Biochemist: The target is a putative gamma-glutamylcyclotransferase from Methanococcales: MNLFVYGELMKDDVLLRLINRIPKKKKGMIKGYEKFFDYSIGYYGVRKKEGSEVSGIILLDITEEELKVFDYFEDEGELYYRVKTKAYDEDGEEYEVFLYVRDL

The starting design is a 94-residue minibinder: MSEEEAFRELLRFLEEHREELVEIAKEVMRKKGETDPFGALYEALEELKRRHGLELLNDARLRKKLMFYFVVSGKPPGEGSDELARRIFEEIER

Structure prediction before any mutation:
């Protein structure tokens, strides 16, 4: 499973604390979303925005158990929602990724 | 009560019950095999909530703030670390 990240989960020390390893990474982007800073929680989010794009990192080969930890960290189903989308690396290669979005 | 006041009260409760929280987290890790400490902490917070009727942890925004607190402040001594969070992780991993 792959995960596209754009905020705190891009940081190696955060990843080490959460899952005790640093996944293999690729620079990437997602289309049809915009990144914004959510002042109510002090963290970035993304939301659907036609014609926009978000730059970030593709985390490769995330396990099911690791995804559960990320769901806890993101408070999935309450503050963020995990969805599937397509991300593209620097060479244009397409990846199916999970993504945490704000519920708007 | 303000969100900052509520969060400070939550941290005070965790400091007061630190040994209990760590004991629960260690039991979670032992019973489920090798789980990472953050997952064990999350489950221990849920159990601590049940034992004490800690309604502050029913607020999703306070839970999110608390989880980020542990990640940001629970690292080894240095810039941005905090003694309560650091001690909790050190004791869980011991």
């Amino acid at each position: 499973m792959n995960l596209f990240v754009y905020g705190e989960l891009m940081k190696d020390d955060v990843l080490l604390r959460l899952i005790n390893r640093i996944p293999k990474k690729k620079k990437g982007m997602i289309k049809g979303y915009e990144k914004f800073f959510d002042y109510s929680i002090g963290y970035y989010g993304v939301r659907k925005k036609e014609g926009s794009e978000v730059s970030g990192i593709i985390l490769l080969d995330i396990t099911e158990e690791e995804l559960k930890v990320f769901d806890y960290f993101e408070d999935e189903g309450e503050l963020y929602y995990r969805v599937k989308t397509k991300a593209y690396d620097e060479d244009g290669e397409e990846y199916e990724v999970f993504l945490y979005v704000r519920d708007l | 009560m303000s969100e900052e006041e509520a969060f400070r009260e939550l941290l005070r409760f965790l400091e007061e019950h630190r040994e209990e929280l760590v004991e629960i987290a260690k039991e979670v890790m032992r019973k489920k095999g090798e789980t990472d400490p953050f997952g064990a902490l999350y489950e221990a917070l849920e159990e601590l909530k049940r034992r004490h009727g800690l309604e502050l942890l029913n607020d999703a925004r306070l839970r999110k703030k608390l989880m980020f607190y542990f990640v940001v402040s629970g690292k080894p001594p240095g810039e941005g670390s905090d003694e309560l969070a650091r001690r909790i992780f050190e004791e869980i991993e011991r």

What does the site offer?

Structural biologist: The target presents hydrophobic side chains, including V14, L18, Y43, V69, Y72, F73 and L79, alongside the acidic E8, E65, E74, D75 and E78. Every structure and outcome here is computed, with no laboratory measurement behind it.

Biochemist: Following V71R+E93D, how does the binder compare with the start?

Structural biologist: V71 is in helix 3 and E93 in helix 4. Their contacts are unknown, since the starting design has no reliable placement on the target. The mutant is predicted to bind worse. It also lacks a dependable pose, leaving the cause open.

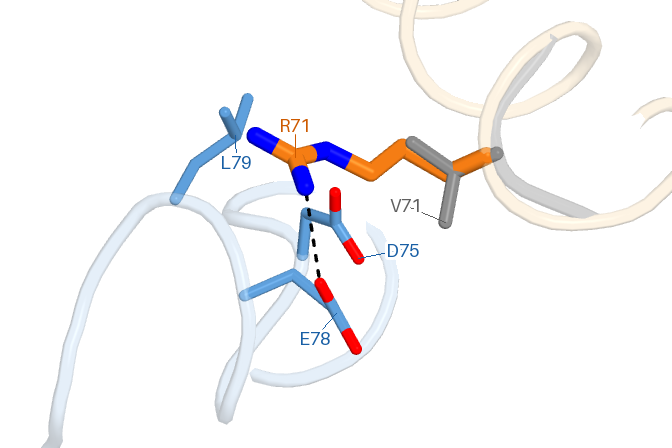
V71R with the old binder overlaid on the new pose, showing the old side chain in gray, the new in orange, and target D75, E78 and L79 in blue. The close-ups each come from a single predicted structure, whose polar contacts are dashed; only those that persist from model to model count as bonds in the text.

Biochemist: Suppose someone swaps in Y42V+K64N. Is that an upgrade?

Structural biologist: Y42 in helix 2 and K64 in helix 3 have no assignable partners. The prediction is a downgrade. A ring and a positive charge disappear, but no trustworthy complex shows whether either matters.

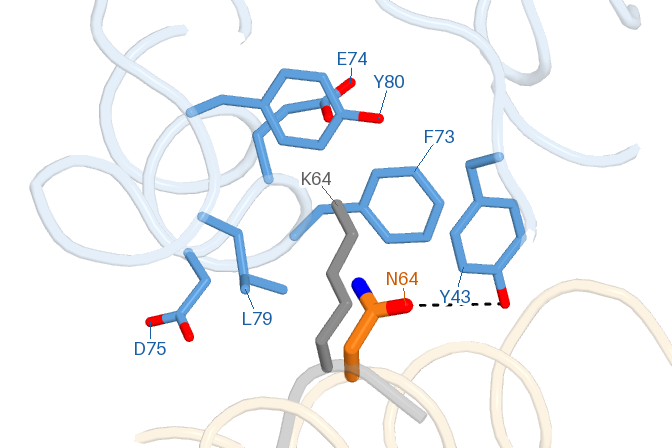
K64N with target Y43, F73, E74 and D75.

Biochemist: Might K64N+P76D be expected to bind more poorly?

Structural biologist: This replaces the same lysine and a loop proline, again with unknown contacts. Yes, poorer binding is expected. Placement stays uncertain, though two setbacks sharing K64N hint that the lysine is useful.

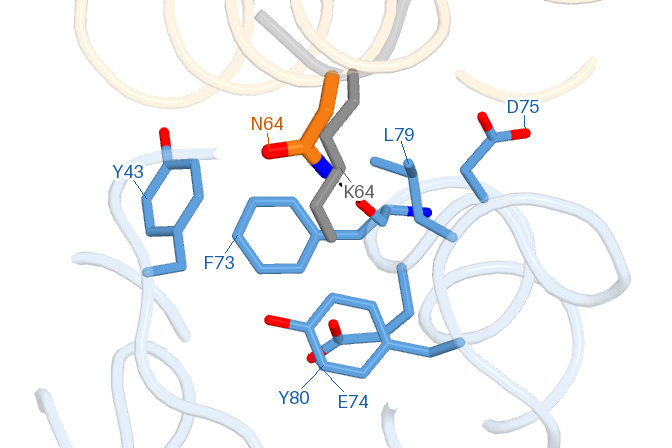
K64N with target Y43, F73, E74 and L79.

Biochemist: How does G74E+F89E compare?

Structural biologist: Neither the loop's G74 nor helix 4's F89 has established contacts. Predicted binding is comparable, and the two glutamates leave the pose unresolved. The start remains the current lead.

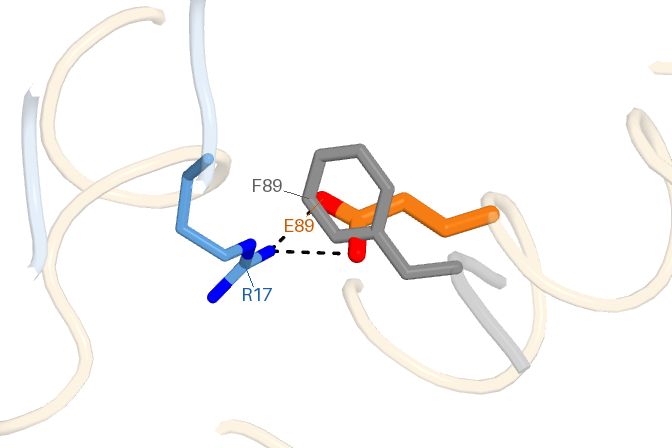
F89E with target R17.

Biochemist: Would F68P+G74N be an upgrade?

Structural biologist: This alters helix 3's F68 and that same glycine, partners unknown. It is a predicted downgrade, with no settled pose. Proline may disrupt the helix, though its effect isn't isolated.

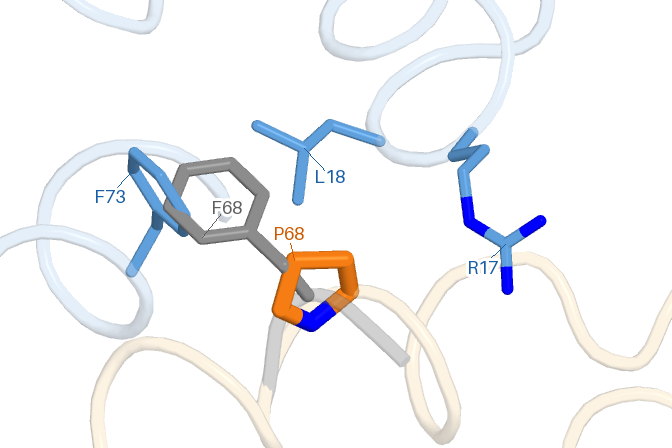
F68P with target R17, L18 and F73, the old binder overlaid on the new pose.

Biochemist: Might F38I+A60I be predicted to weaken binding?

Structural biologist: F38 lies in helix 2 and A60 in helix 3, neither reliably positioned against the target. Yes, weaker binding is expected. The pose stays unclear, but β-branched isoleucines could suit these helices less well.

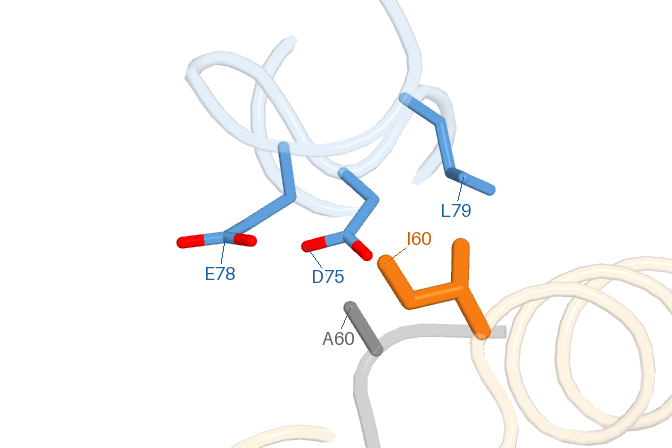
A60I with target D75, E78 and L79.

Biochemist: Where does Y42I+R63E stand against the current lead?

Structural biologist: Y42 and helix 3's R63 have no defined contacts. The mutant is modelled to bind worse. Its placement is uncertain too, although both mutants lacking Y42 fall behind, suggesting the tyrosine contributes.

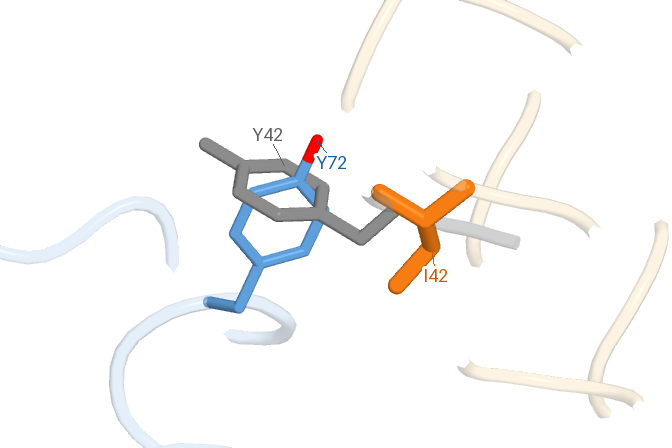
Y42I with target Y72.

Biochemist: Suppose R61Q+F68I goes in. An upgrade?

Structural biologist: Both are helix 3 positions without known partners. Yes, a predicted upgrade, and it becomes the current lead. A credible pose emerges: Q61 hydrogen-bonds to the backbone of target S40 and rests against target I41, while I68 meets target Y43 and F73. Isoleucine may fit those rings better than bulkier phenylalanine, but either change could be responsible.

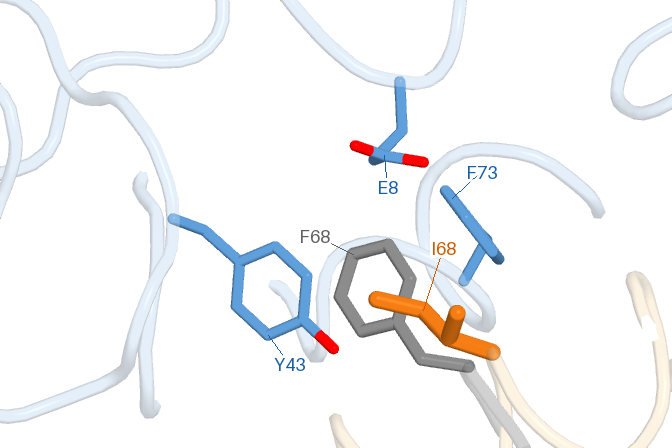
F68I with target E8, Y43 and F73.

Biochemist: How does predicted binding compare after A60L+V71L?

Structural biologist: A60 grazes target D75 and L79, while V71 nestles among target V14, R17, L18 and F73. Predicted binding is far worse. The defined pose is lost, perhaps because one or both positions lack room for leucine.

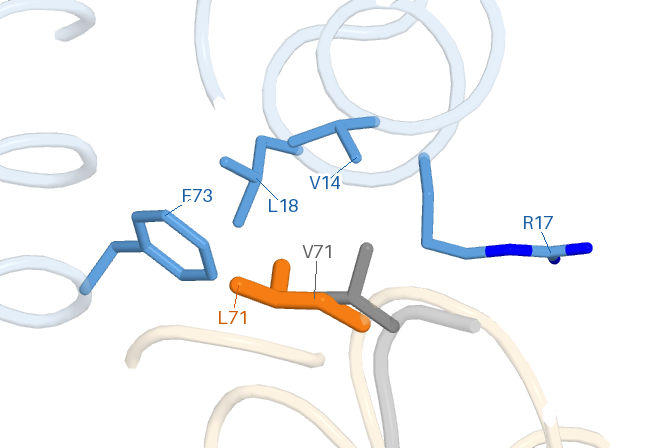
V71L overlaid on the earlier pose, with target V14, R17, L18 and F73.

Biochemist: Would F38N+G39N improve things?

Structural biologist: In helix 2, F38 lies against target L18, Y72 and F73, and G39 just reaches that Y72. No, this is a large predicted downgrade. The binder can no longer be placed reliably, plausibly because polar asparagines cover a hydrophobic patch poorly.

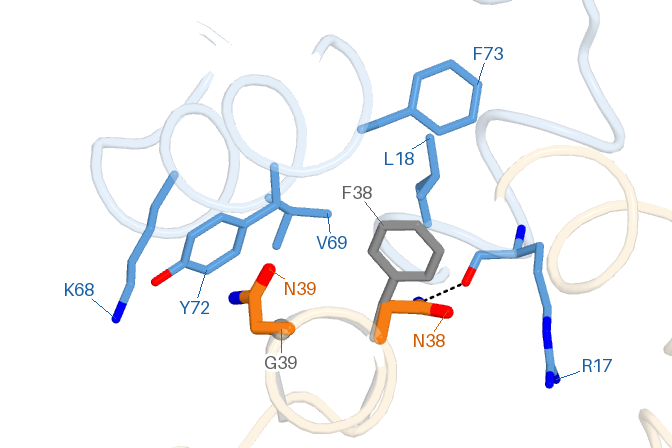
F38N+G39N with target L18, V69, Y72 and F73.

Biochemist: Might Q61R+M67F be expected to bind more poorly?

Structural biologist: Q61 holds the target's S40 backbone and touches its I41, while helix 3's M67 skims target F73. No, far better binding is expected, making this the current lead. The restored R61 hydrogen-bonds to the target's Y39 backbone and contacts its S40 and I41. F67 leans on target D75, I68 gains target E8, and K64 loses its bond to the target's F73 backbone. Arginine's reach or the added ring may improve the fit, but their contributions can't be separated.

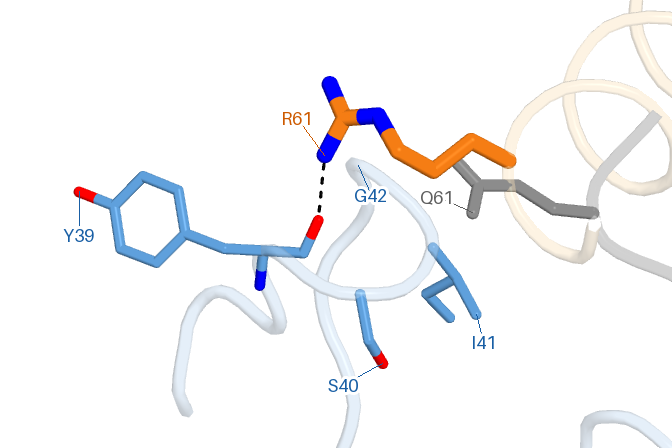
Q61R with target Y39, S40 and I41.

Biochemist: Following D36S+I68F, how does the binder fare?

Structural biologist: The loop's D36 touches target V69, and I68 contacts target E8, Y43 and F73. Computed binding is far worse. S36 hydrogen-bonds to the target's L18 backbone, but F68 misses target F73. Although F38 and A60 gain neighbours, F38 loses target Y72 and Y42 loses target D75. The larger ring may seat helix 3 badly, though the serine could contribute.

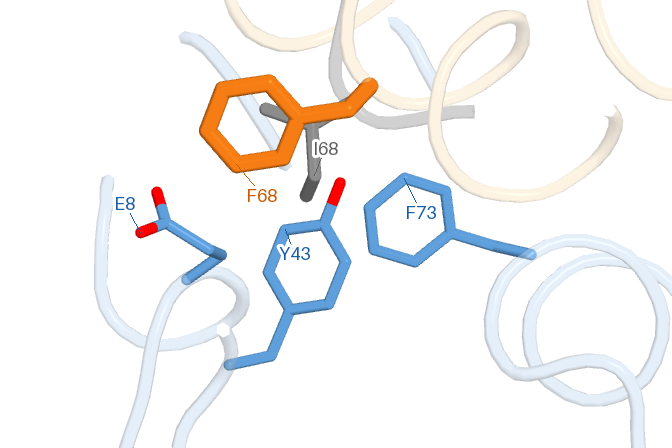
I68F with target E8, Y43 and F73.

Biochemist: Is A60L+F89Y an upgrade?

Structural biologist: A60 brushes target S40, I41 and L79, and F89 rests on target R17. No, a large downgrade is predicted. L60 presses against target I41 and L79, while R61 loses target S40 and Y89 hardly reaches target R17. Every mutant enlarging A60 has fallen behind, suggesting limited space, though each carries another change.

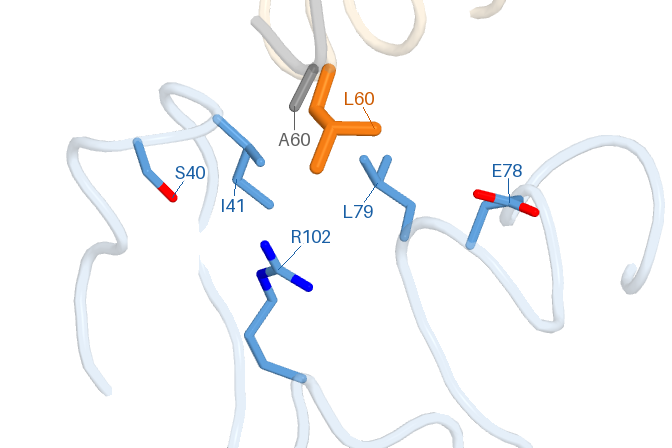
A60L with target S40, I41 and L79.

Biochemist: Might D36S+F67M be expected to weaken binding?

Structural biologist: D36 sits against target V69, and F67 against target D75. No, it is predicted to bind better and becomes the current lead. S36 bonds to the target's L18 backbone and touches its I19, while M67 settles on target F73. F38 trades target Y72 for V69, and A60 meets target L79. Against that, Y42 loses target D75, and K32 approaches the like-charged target K68. Serine may anchor the loop while flexible methionine accommodates the shift.

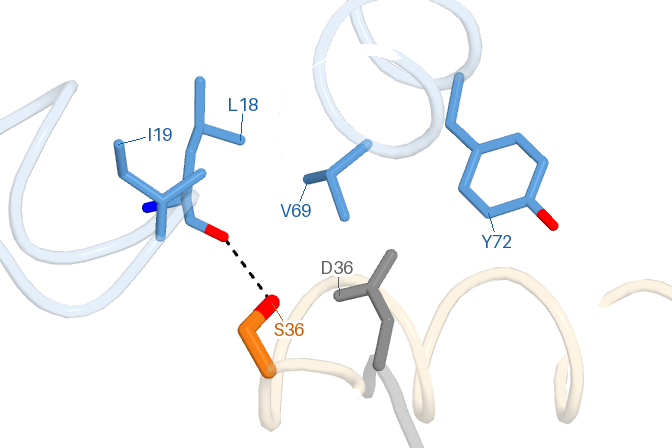
D36S with target L18, I19 and V69.

Biochemist: How does E34P+E43D compare?

Structural biologist: The loop's E34 grazes target E65, and helix 2's E43 lies against target Y72, hydrogen-bonding to it. Predicted binding is worse. Both replacements keep those contacts, so local chemistry explains little, although M67 loses target F73.

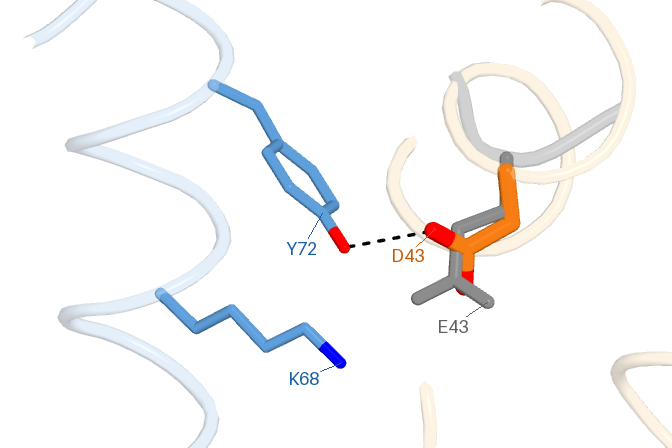
E43D with target K68 and Y72.

Biochemist: Suppose someone introduces K64W+I68Y. Does that help?

Structural biologist: K64 touches target Y43 and L79, bonds to the target's F73 backbone and forms a salt bridge with its E74. I68 contacts target Y43 and F73. No, a downgrade is expected. Y68 adds a hydrogen bond to target E8, but W64 keeps lysine's contacts without the salt bridge, and M67 loses target F73. The missing charge pair may outweigh the new bond.

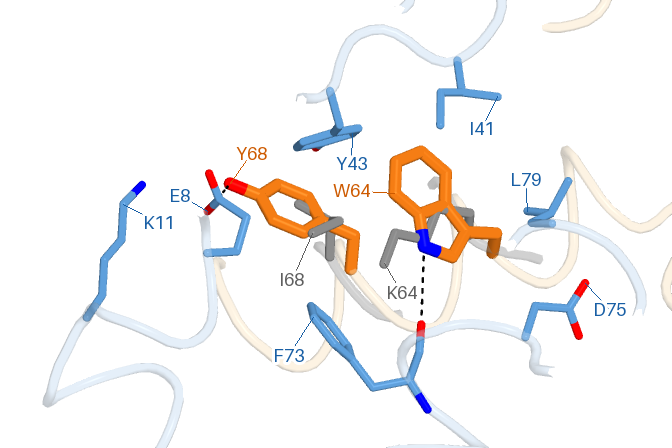
K64W+I68Y with target E8, Y43, F73 and L79.

Biochemist: Might R61Q+K64D be predicted to bind more poorly?

Structural biologist: R61 now only skims target S40 and I41, whereas K64 has that whole network, including target E74. Yes, far poorer binding is expected. No dependable pose survives. Since an earlier lead accommodates Q61, the likelier cause is aspartate facing an acidic patch.

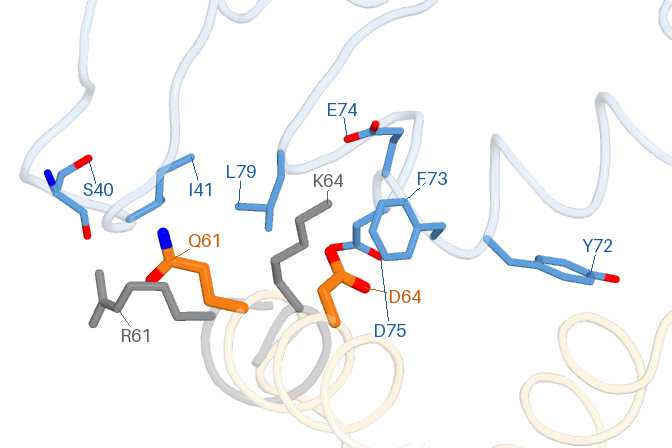
R61Q+K64D overlaid on the earlier pose, with target S40, I41, E74 and D75.

Biochemist: Following E43D+M67F, how does predicted binding compare?

Structural biologist: E43 bonds to target Y72, and M67 rests on target F73. Modelled binding is far worse. D43 scarcely reaches that tyrosine, and F67 turns to target D75. F38 swaps target V69 for Y72, and Y42 and R61 regain hydrogen bonds, but S36 loses its backbone bond. F67 features in a large gain alongside D36 and two large losses alongside S36, so its value may depend on the loop, though other changes confound this.

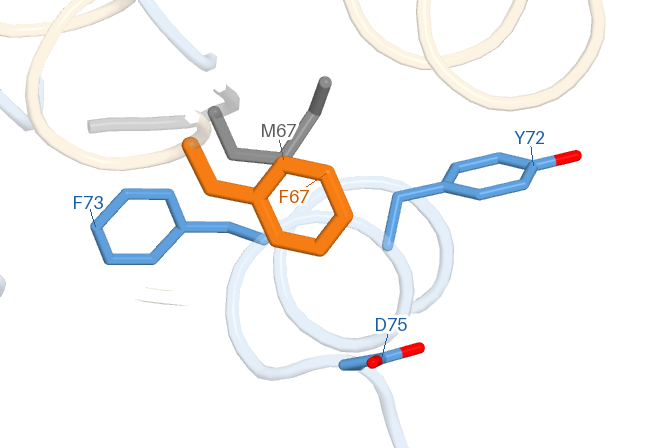
M67F with target Y72, F73 and D75.

Biochemist: Which design comes out best overall?

Structural biologist: The current lead, predicted to bind far better than the start, with a confidently modelled interface. Positions 61 and 67 have reverted, leaving just D36S+F68I: MSEEEAFRELLRFLEEHREELVEIAKEVMRKKGETSPFGALYEALEELKRRHGLELLNDARLRKKLMIYFVVSGKPPGEGSDELARRIFEEIER

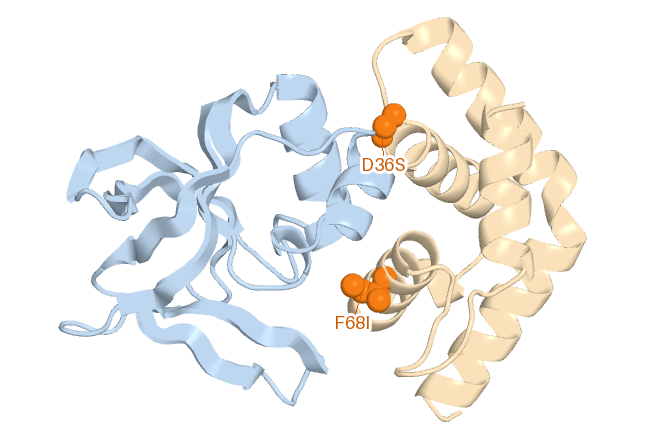
The final complex, with the target pale blue, the binder pale orange, and the D36S and F68I side chains as orange spheres.

Biochemist: So what does this target want from a binder?

Structural biologist: The predictions favor hydrophobic cover around target F73, supplied by binder F38, M67, I68 and V71. F38 and V71 also cover target L18, and I68 reaches target Y43. Beside that patch, they favor long, positive side chains: K64 pairs with target E74, and R63 with target D75 and E78. Binder Y42 and E43 hold target Y72, while small hydroxyl residues secure the loop, T35 bonding to target E65 and S36 to the target's L18 backbone.

Because the changes come in pairs, single-position rules are inferences. Still, the predictions argue against bulk at binder position 60, larger side chains at 71, aromatic rings or proline at 68, losing the rings at 38 and 42, shortening E43, combining F67 with S36, and removing or reversing the positive charge at 64.